A single tryptophan stands out on this target, subunit E of an archaeal A-type ATP synthase. It lies in a site made mostly of helices, with a short strand alongside. Every structure and binding effect described here was computed from predicted complexes, and none was measured.

The target: MSLDKIADEILGNASKEADKIVKDAENERSRILLEADQKIENMRKAEEKELQESIERMKRQEISSAELDAKKIVLNKRKDILNRTFEEMLAELSEMDANEKGGIYKKIVDQGSKVIPSPKVLCPIGEKNLLADVDGMGKLTETDMESGLILESKDGTVRLDFRFRTILEGIWDQDLKEISNILFE

The starting design, a 67-residue minibinder: MSAIAEAVGGDPPLAARVGRTLYAFPLSRLIEAIDGLGDPDFEVARSLVFVNDDGDDDNWRPRRLRR

Backbone model:
């Protein structure tokens, strides 16, 4: 066996090992790149899904907020209409015909005198004549007040407030549901 | 435009009918409040009573009415 044949066999074996090392390194590089590509794709899909879920949550929140705002607008409008209706009804009561108002004032004095004997009566400026023929009053004084009457005890310790505003406020507080049903159904 | 007309969508015949109903209702209740003065069970009439036990003209307080 020649030295040349042994050297050729050693070189051939070394070349096969070198080829194997290079091929294994290339396979490992390809495996690493494929894993990295899969990771990147999975991360991209996860981010896209999370973004879509966030968008849907935001959409639902906006719809719910808009529905609440719309409900608040309707409730505030109804409250405004109720308040304005109160003032319109008060104005109509205050501007009623003088004969009708005089009849109401007589009834107020007649009923109030049962609680406060010979009461002091306060009336609006310019309305003293509506009470000209009414009995049972102690003293009748005109004062700066809205339509209606105020009756006071002689000693000033008890007052009956029959101003139309005061009566209508009581009606509003007691009967608001019925008034709302008539107005809004 | 009145509050009643606004509530019923601007239908004048309906607004007029609703207005007459609402005006008659408060007027009827006003008369009942006057007639019911001294009735302990008629809450509107009891809300009309004010007291001033110390004689200060600025110290009128509503009586806390029984329920």
């Amino acid at each position: 066996m020649s030295l040349d044949k042994i050297a050729d066999e050693i070189l051939g074996n070394a070349s096969k090992e070198a080829d194997k090392i290079v091929k294994d390194a290339e396979n490992e590089r390809s495996r690493i790149l494929l894993e990295a590509d899969q990771k990147i794709e999975n991360m991209r899909k996860a981010e896209e899904k999370e973004l879509q879920e966030s968008i849907e949550r935001m959409k639902r929140q906006e719809i719910s907020s808009a529905e609440l705002d719309a409900k608040k607008i309707v409730l505030n409008k109804r409250k405004d209409i109720l308040n304005r209706t109160f003032e319109e009804m008060l104005a109509e009561l205050s501007e009623m015909d003088a004969n009708e108002k005089g009849g109401i004032y007589k009834k107020i004095v007649d009923q109030g005198s049962k609680v406060i004997p010979s009461p002091k009566v306060l009336c609006p400026i310019g309305e003293k004549n509506l009470l000209a023929d009414v009995d049972g009053m102690g003293k009748l004084t005109e004062t700066d007040m809205e339509s209606g009457l105020i009756l006071e005890s002689k000693d000033g310790t008890v007052r009956l407030d029959f101003r139309f505003r005061t009566i209508l406020e009581g009606i509003w507080d007691q009967d608001l549901k019925e008034i709302s049903n008539i107005l809004f159904e | 435009m009145s509050a009643i007309a606004e509530a019923v969508g601007g239908d004048p015949p309906l607004a007029a009918r609703v207005g007459r109903t609402l005006y008659a209702f408060p007027l009827s209740r006003l008369i009942e409040a006057i007639d019911g003065l001294g009735d302990p069970d008629f809450e509107v009439a009891r809300s009309l009573v004010f007291v001033n036990d110390d004689g200060d003209d600025d110290n009128w307080r509503p009586r806390r009415l029984r329920r």

This design had no reliable pose on the target. Each mutant was compared with the best design up to that point, called the parent.

## Mutant 1: E43D and V51T

Together, E43D and V51T left predicted binding about the same. The first shortened an acidic side chain in the binder's third helix, and the second added polarity to its strand. Neither parent nor mutant docked convincingly, so there were no contacts to compare.

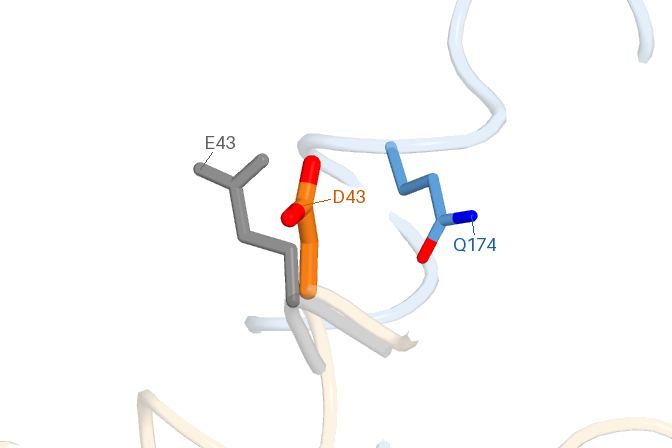
E43D near target Gln174, with the old side chain gray, the new one orange and target residues blue. In every panel, a dashed line is a polar contact in that particular model; the text follows the consensus of the predictions, so the two can differ.

## Mutant 2: L22Q and F50Y

The combination of L22Q and F50Y was predicted to impair binding. Both made a hydrophobic position more polar, one in the second helix and one in the strand. With the pose still uncertain, the cause could not be traced.

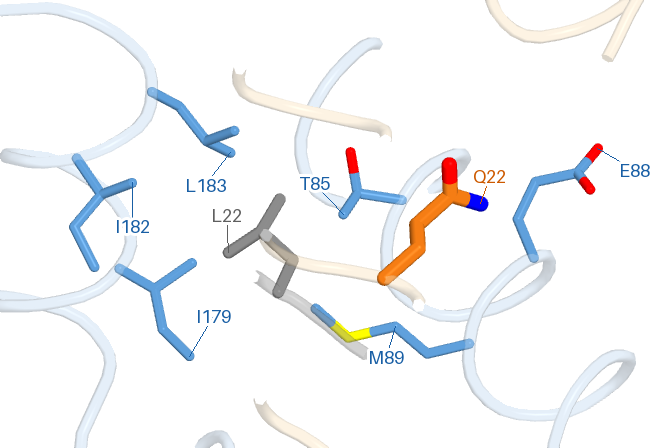
L22Q with target Met89, Ile179, Ile182 and Leu183.

## Mutant 3: D35Y and V51Y

Pairing D35Y with V51Y made little difference to predicted binding. New aromatic rings on the second helix and the strand still left the binder without a dependable placement.

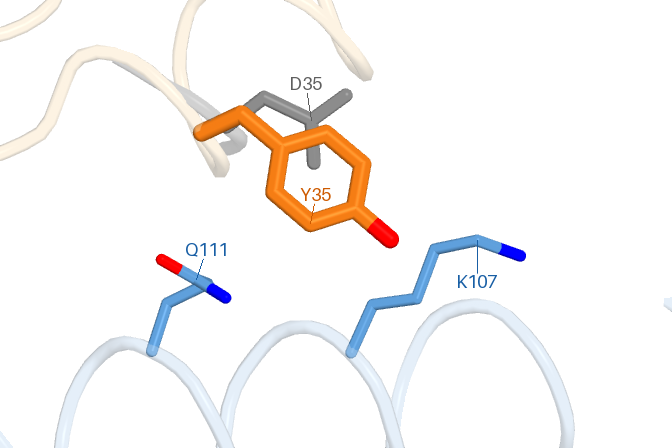
D35Y beside target Lys107 and Gln111.

## Mutant 4: A3Y and V18M

A3Y and V18M were computed to be roughly neutral. They enlarged side chains in the first and second helices, but the pose remained unresolved.

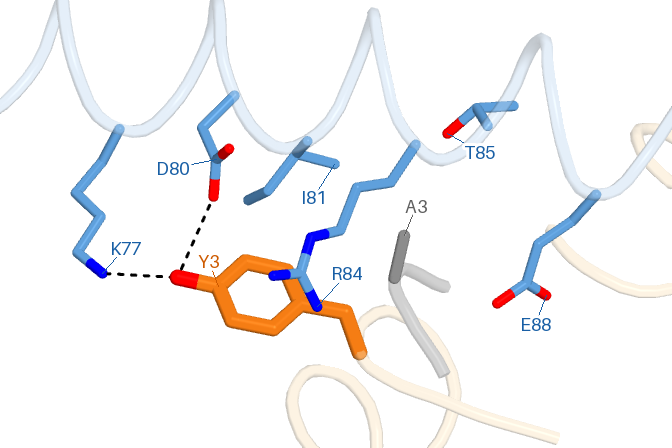
A3Y with target Ile81, Arg84, Thr85 and Glu88.

## Mutant 5: F25Y and I34P

With F25Y and I34P, predicted binding was weaker. Both fell in the second helix, which proline might have disrupted because it lacks the backbone NH for a helical hydrogen bond. No trustworthy pose was available to support that idea.

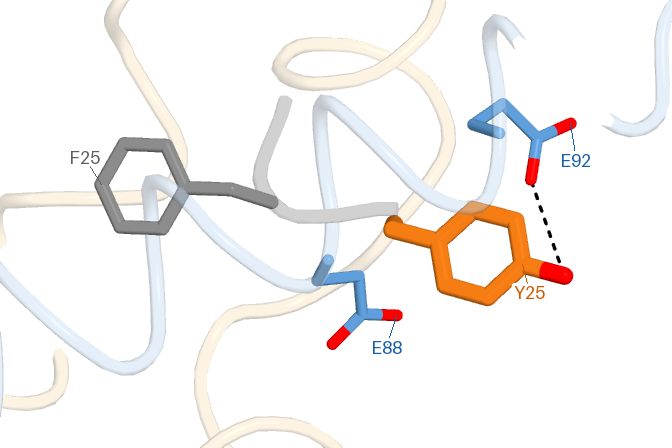
F25Y with target Glu88 and Glu92, the old binder overlaid on the new pose.

## Mutant 6: D35E and L48Q

D35E and L48Q gave a poorer predicted binder. One lengthened an acid in the second helix, while the other replaced a hydrophobic side chain in the third with an amide. Docking stayed too uncertain to explain the loss.

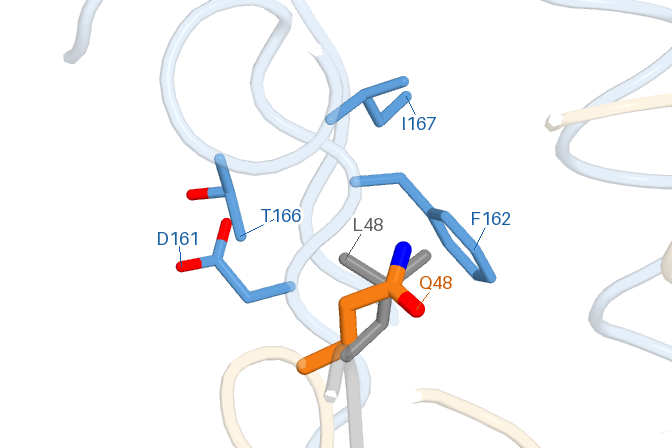
L48Q near target Asp161, Phe162, Thr166 and Ile167.

## Mutant 7: D11N and P26V

Predicted binding was far stronger with D11N and P26V, and a credible pose appeared. Val26, in the binder's second helix, packed against target Met89 and Leu168. Asn11, in a loop, made no consistent target contact.

Replacing proline may have steadied the helix while supplying a branched side chain suited to this hydrophobic patch. The mutations were not tested separately, however, so removing the charge at position 11 could also have mattered. This mutant became the parent.

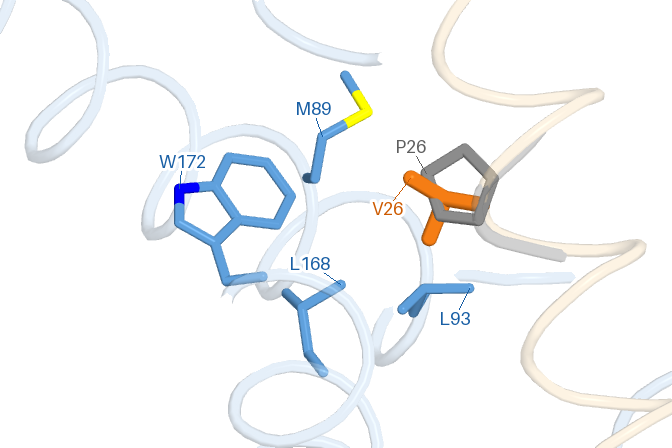
P26V among target Met89, Leu93, Leu168 and Trp172.

## Mutant 8: D35M and N52D

Predicted binding hardly moved with D35M and N52D. Binder Asp35 had formed a salt bridge with target Lys107, whereas methionine packed against Lys107 and Gln111, perhaps a fair exchange. Loop position 52 kept its hydrogen bond to target Thr157, a backbone interaction that either side chain allowed.

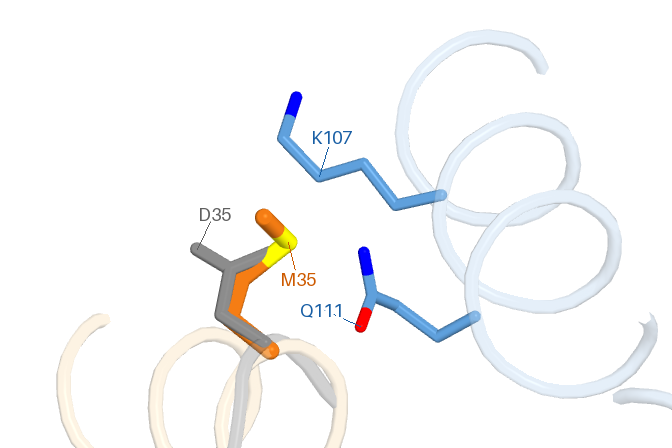
D35M next to target Lys107 and Gln111.

## Mutant 9: A3P and A7F

A3P and A7F, both in the first helix, were expected to reduce affinity. Pro3 touched more of the target than alanine had, but lost the backbone hydrogen bond to target Glu88, consistent with proline's missing NH. Phe7 kept alanine's contacts with target Ile81 and Phe184 but lost Leu183, suggesting that the ring fitted less well. Either mutation could have been responsible.

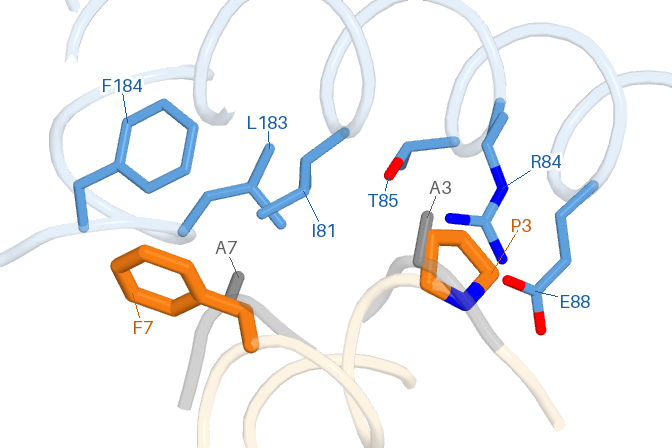
A3P and A7F with target Ile81, Arg84, Glu88, Leu183 and Phe184.

## Mutant 10: I4R and T21S

I4R with T21S was computed to be unfavorable. Binder Ile4 had grazed target Thr85, Glu88, Met89 and Leu183, while arginine found no stable partner. Ser21, a methyl group short of threonine, only brushed target Ile182. Binder Ala3 also lost its packing and hydrogen bond, so the first helix may have loosened.

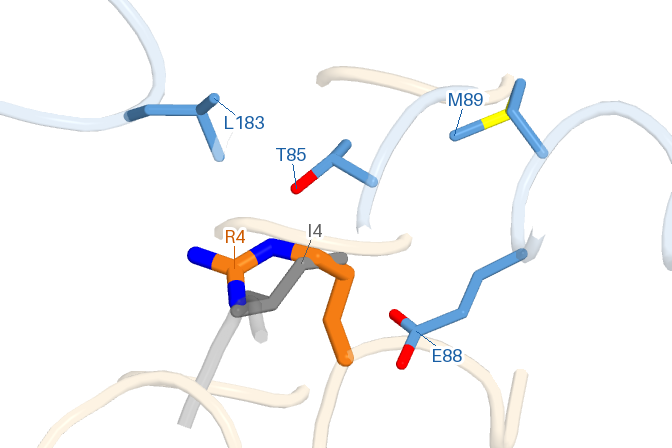
I4R near target Thr85, Glu88, Met89 and Leu183.

## Mutant 11: R29Y and L37A

The mutant carrying R29Y and L37A was on a par with the parent in predicted binding. Tyr29 gave up arginine's salt bridge to target Asp175 but still packed against that residue and Ile171. In the loop after the second helix, Ala37 kept target Phe162 and lost Val115. A new backbone hydrogen bond from binder Gly38 to target Gln111 may have offset these losses.

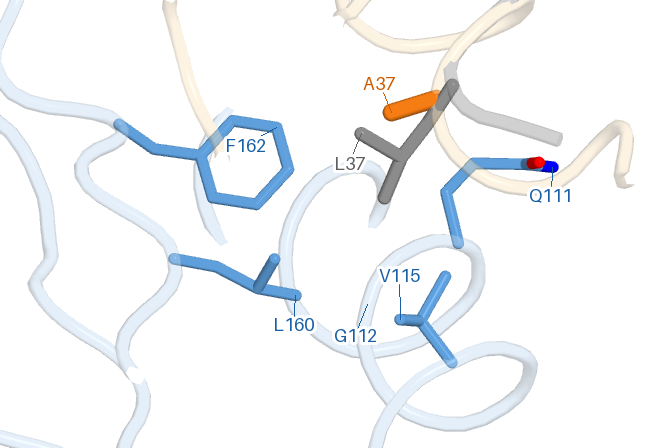
L37A with target Gln111, Val115, Leu160 and Phe162.

## Mutant 12: F42N and W60N

F42N and W60N, both in loops, produced a better predicted binder. Position 42 had no lasting target contact before or after. Binder Trp60 had lain against target residues Gly156 through Arg159, and asparagine gave up those contacts, while binder Phe50 gained packing against Arg159.

Removing the bulky tryptophan may have let the binder's strand settle against the target's, though the contacts do not establish this or separate the two mutations. Both were carried into the new parent, alongside D11N and P26V.

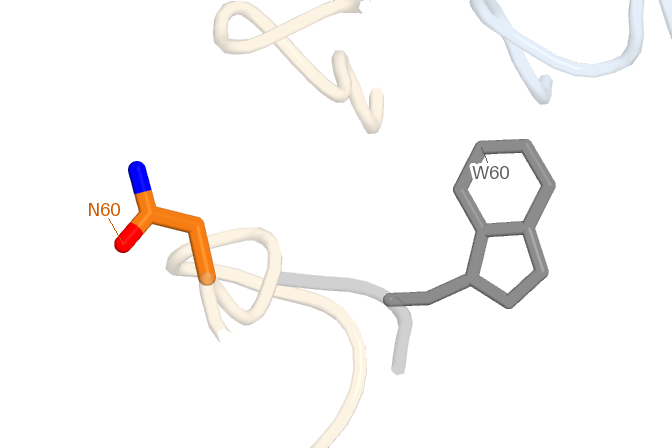
W60N with the old binder overlaid on the new pose and no target residue close enough to draw.

## Mutant 13: A3L and F50D

Predicted binding became much weaker with A3L and F50D. Leu3 preserved alanine's packing on target Arg84 and its hydrogen bond to Glu88. Asp50 kept the backbone hydrogen bond to target Arg159 but lost the ring's packing against Arg159 and Asp161.

That makes F50D the likelier cause, although it was not isolated. It removed a broad nonpolar surface and put a negative charge near a target acid.

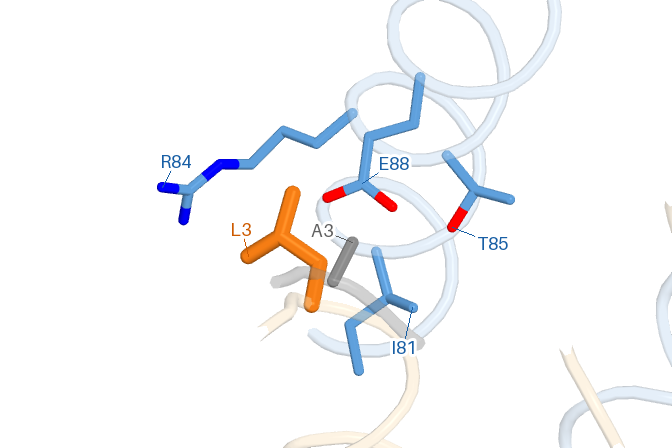
A3L with target Ile81, Arg84, Thr85 and Glu88.

## Mutant 14: L27V and A33L

Two mutations in the second helix, L27V and A33L, were predicted to impair binding. The shorter Val27 lost light contacts with target Met96 and Ile104. Position 33 went from grazing target Ile167 to packing on Ile171. Meanwhile, binder Leu22, Tyr23 and Ile34 each lost a hydrophobic contact. Despite gains elsewhere, the helix may have shifted into a poorer fit.

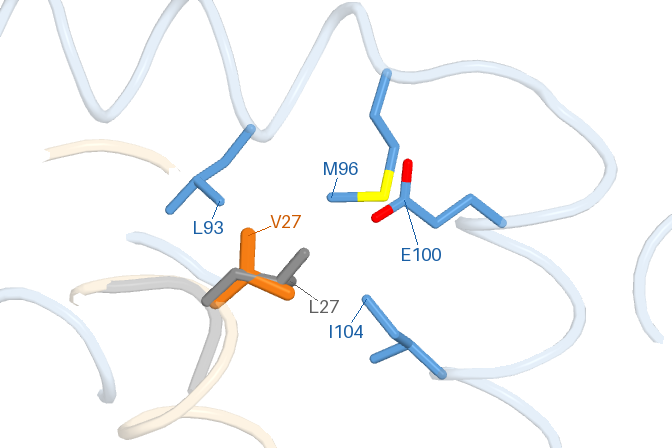
L27V beside target Leu93, Met96, Glu100 and Ile104.

## Mutant 15: A3P and L37N

Combining A3P with L37N was computed to be unfavorable. Proline again traded the hydrogen bond to target Glu88 for wider packing. Asn37 kept target Phe162 but lost Gln111 and Val115. Since alanine had been tolerated at position 37 in another pairing, reduced packing there is probably not the whole explanation. The proline, or a polar amide in a greasy spot, may have been the cost.

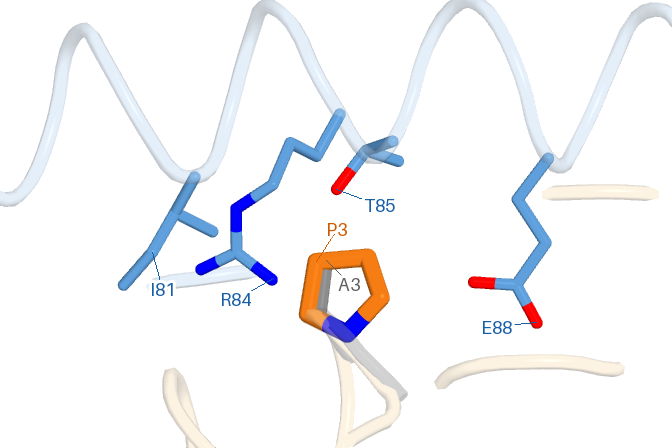
A3P among target Ile81, Arg84, Thr85 and Glu88.

## Mutant 16: L30R and R67M

L30R and R67M had no clear effect on predicted affinity. In the second helix, Arg30 kept leucine's contacts with target Ile104 and Ile167, lost Leu93 and Phe164, and gained Met96. Its long hydrocarbon stem may have partly stood in for leucine. The binder's terminal residue 67 had no persistent contact in either form.

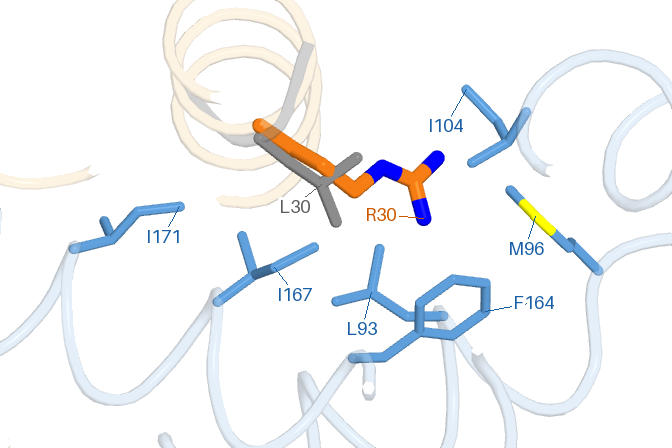
L30R with target Leu93, Met96, Ile104, Phe164 and Ile167.

## Mutant 17: S47G and V49A

Trimming side chains with S47G and V49A was expected to reduce affinity. Gly47 lost serine's faint contact with target Gly170 and may have made the third helix more flexible. Binder Val49 had packed on target Leu160, which alanine only skimmed. Neighboring Phe50 also lost its packing on target Arg159, suggesting a looser fit along the strand.

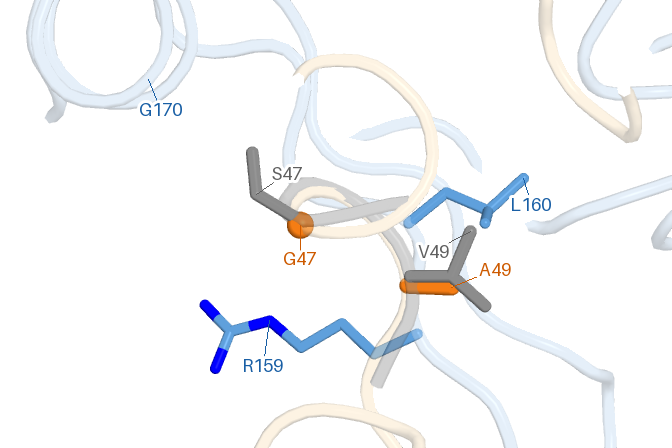
V49A and S47G near target Arg159, Leu160 and Gly170.

## Mutant 18: F25Y and L37I

F25Y and L37I left predicted binding essentially unchanged. Tyr25 added a hydrogen bond to target Asp175 but lost contact with Ile179. Ile37 kept leucine's partners and added target Leu160. Binder Val26, Leu30 and Phe50 each lost a contact, which may have cancelled the gains.

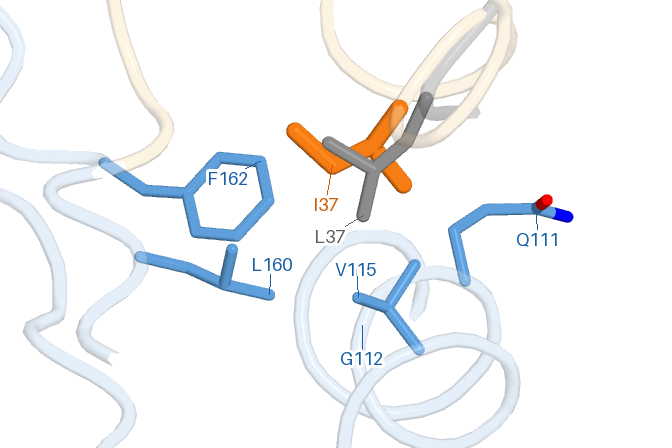
L37I with target Gln111, Val115, Leu160 and Phe162.

## The best design

Mutant 12 was the best overall. With D11N, P26V, F42N and W60N, it had a confidently modelled interface and far stronger predicted binding than the starting design.

Its sequence: MSAIAEAVGGNPPLAARVGRTLYAFVLSRLIEAIDGLGDPDNEVARSLVFVNDDGDDDNNRPRRLRR

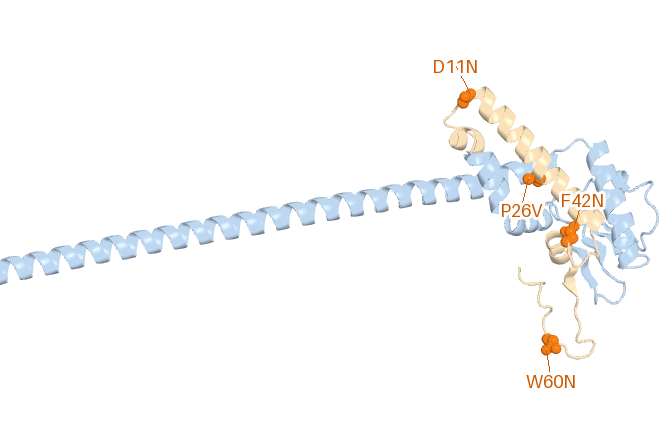
The whole final complex, with the target pale blue, the binder pale orange and side chains that differ from the start as orange spheres.

## What this target wants

The predictions favor a hydrophobic face along the binder's second helix. Val26 met target Met89, Leu93 and Leu168, while binder Val18, Leu22 and Phe25 covered the area around target Ile182. Binder Leu30 and Ile34 extended that face toward target Ile104, Ile108 and Phe162. The salt bridges from binder Arg29 and Asp35 appeared replaceable by side chains that still packed.

The models also favor a backbone pairing with the target's strand, made by binder residues 48, 50 and 52. It appears best supported by a branched hydrophobic residue at 49, an aromatic ring at 50 and a small polar residue rather than tryptophan at 60. In the first helix, they favor a backbone NH at 3, a hydrophobic residue at 4 and a small one at 7.

The predictions argue against proline at binder positions 3 and 26, an acid at 50, and shorter side chains at 21, 27 and 49. Because every mutation was tested with a partner, each of these preferences remains an inference.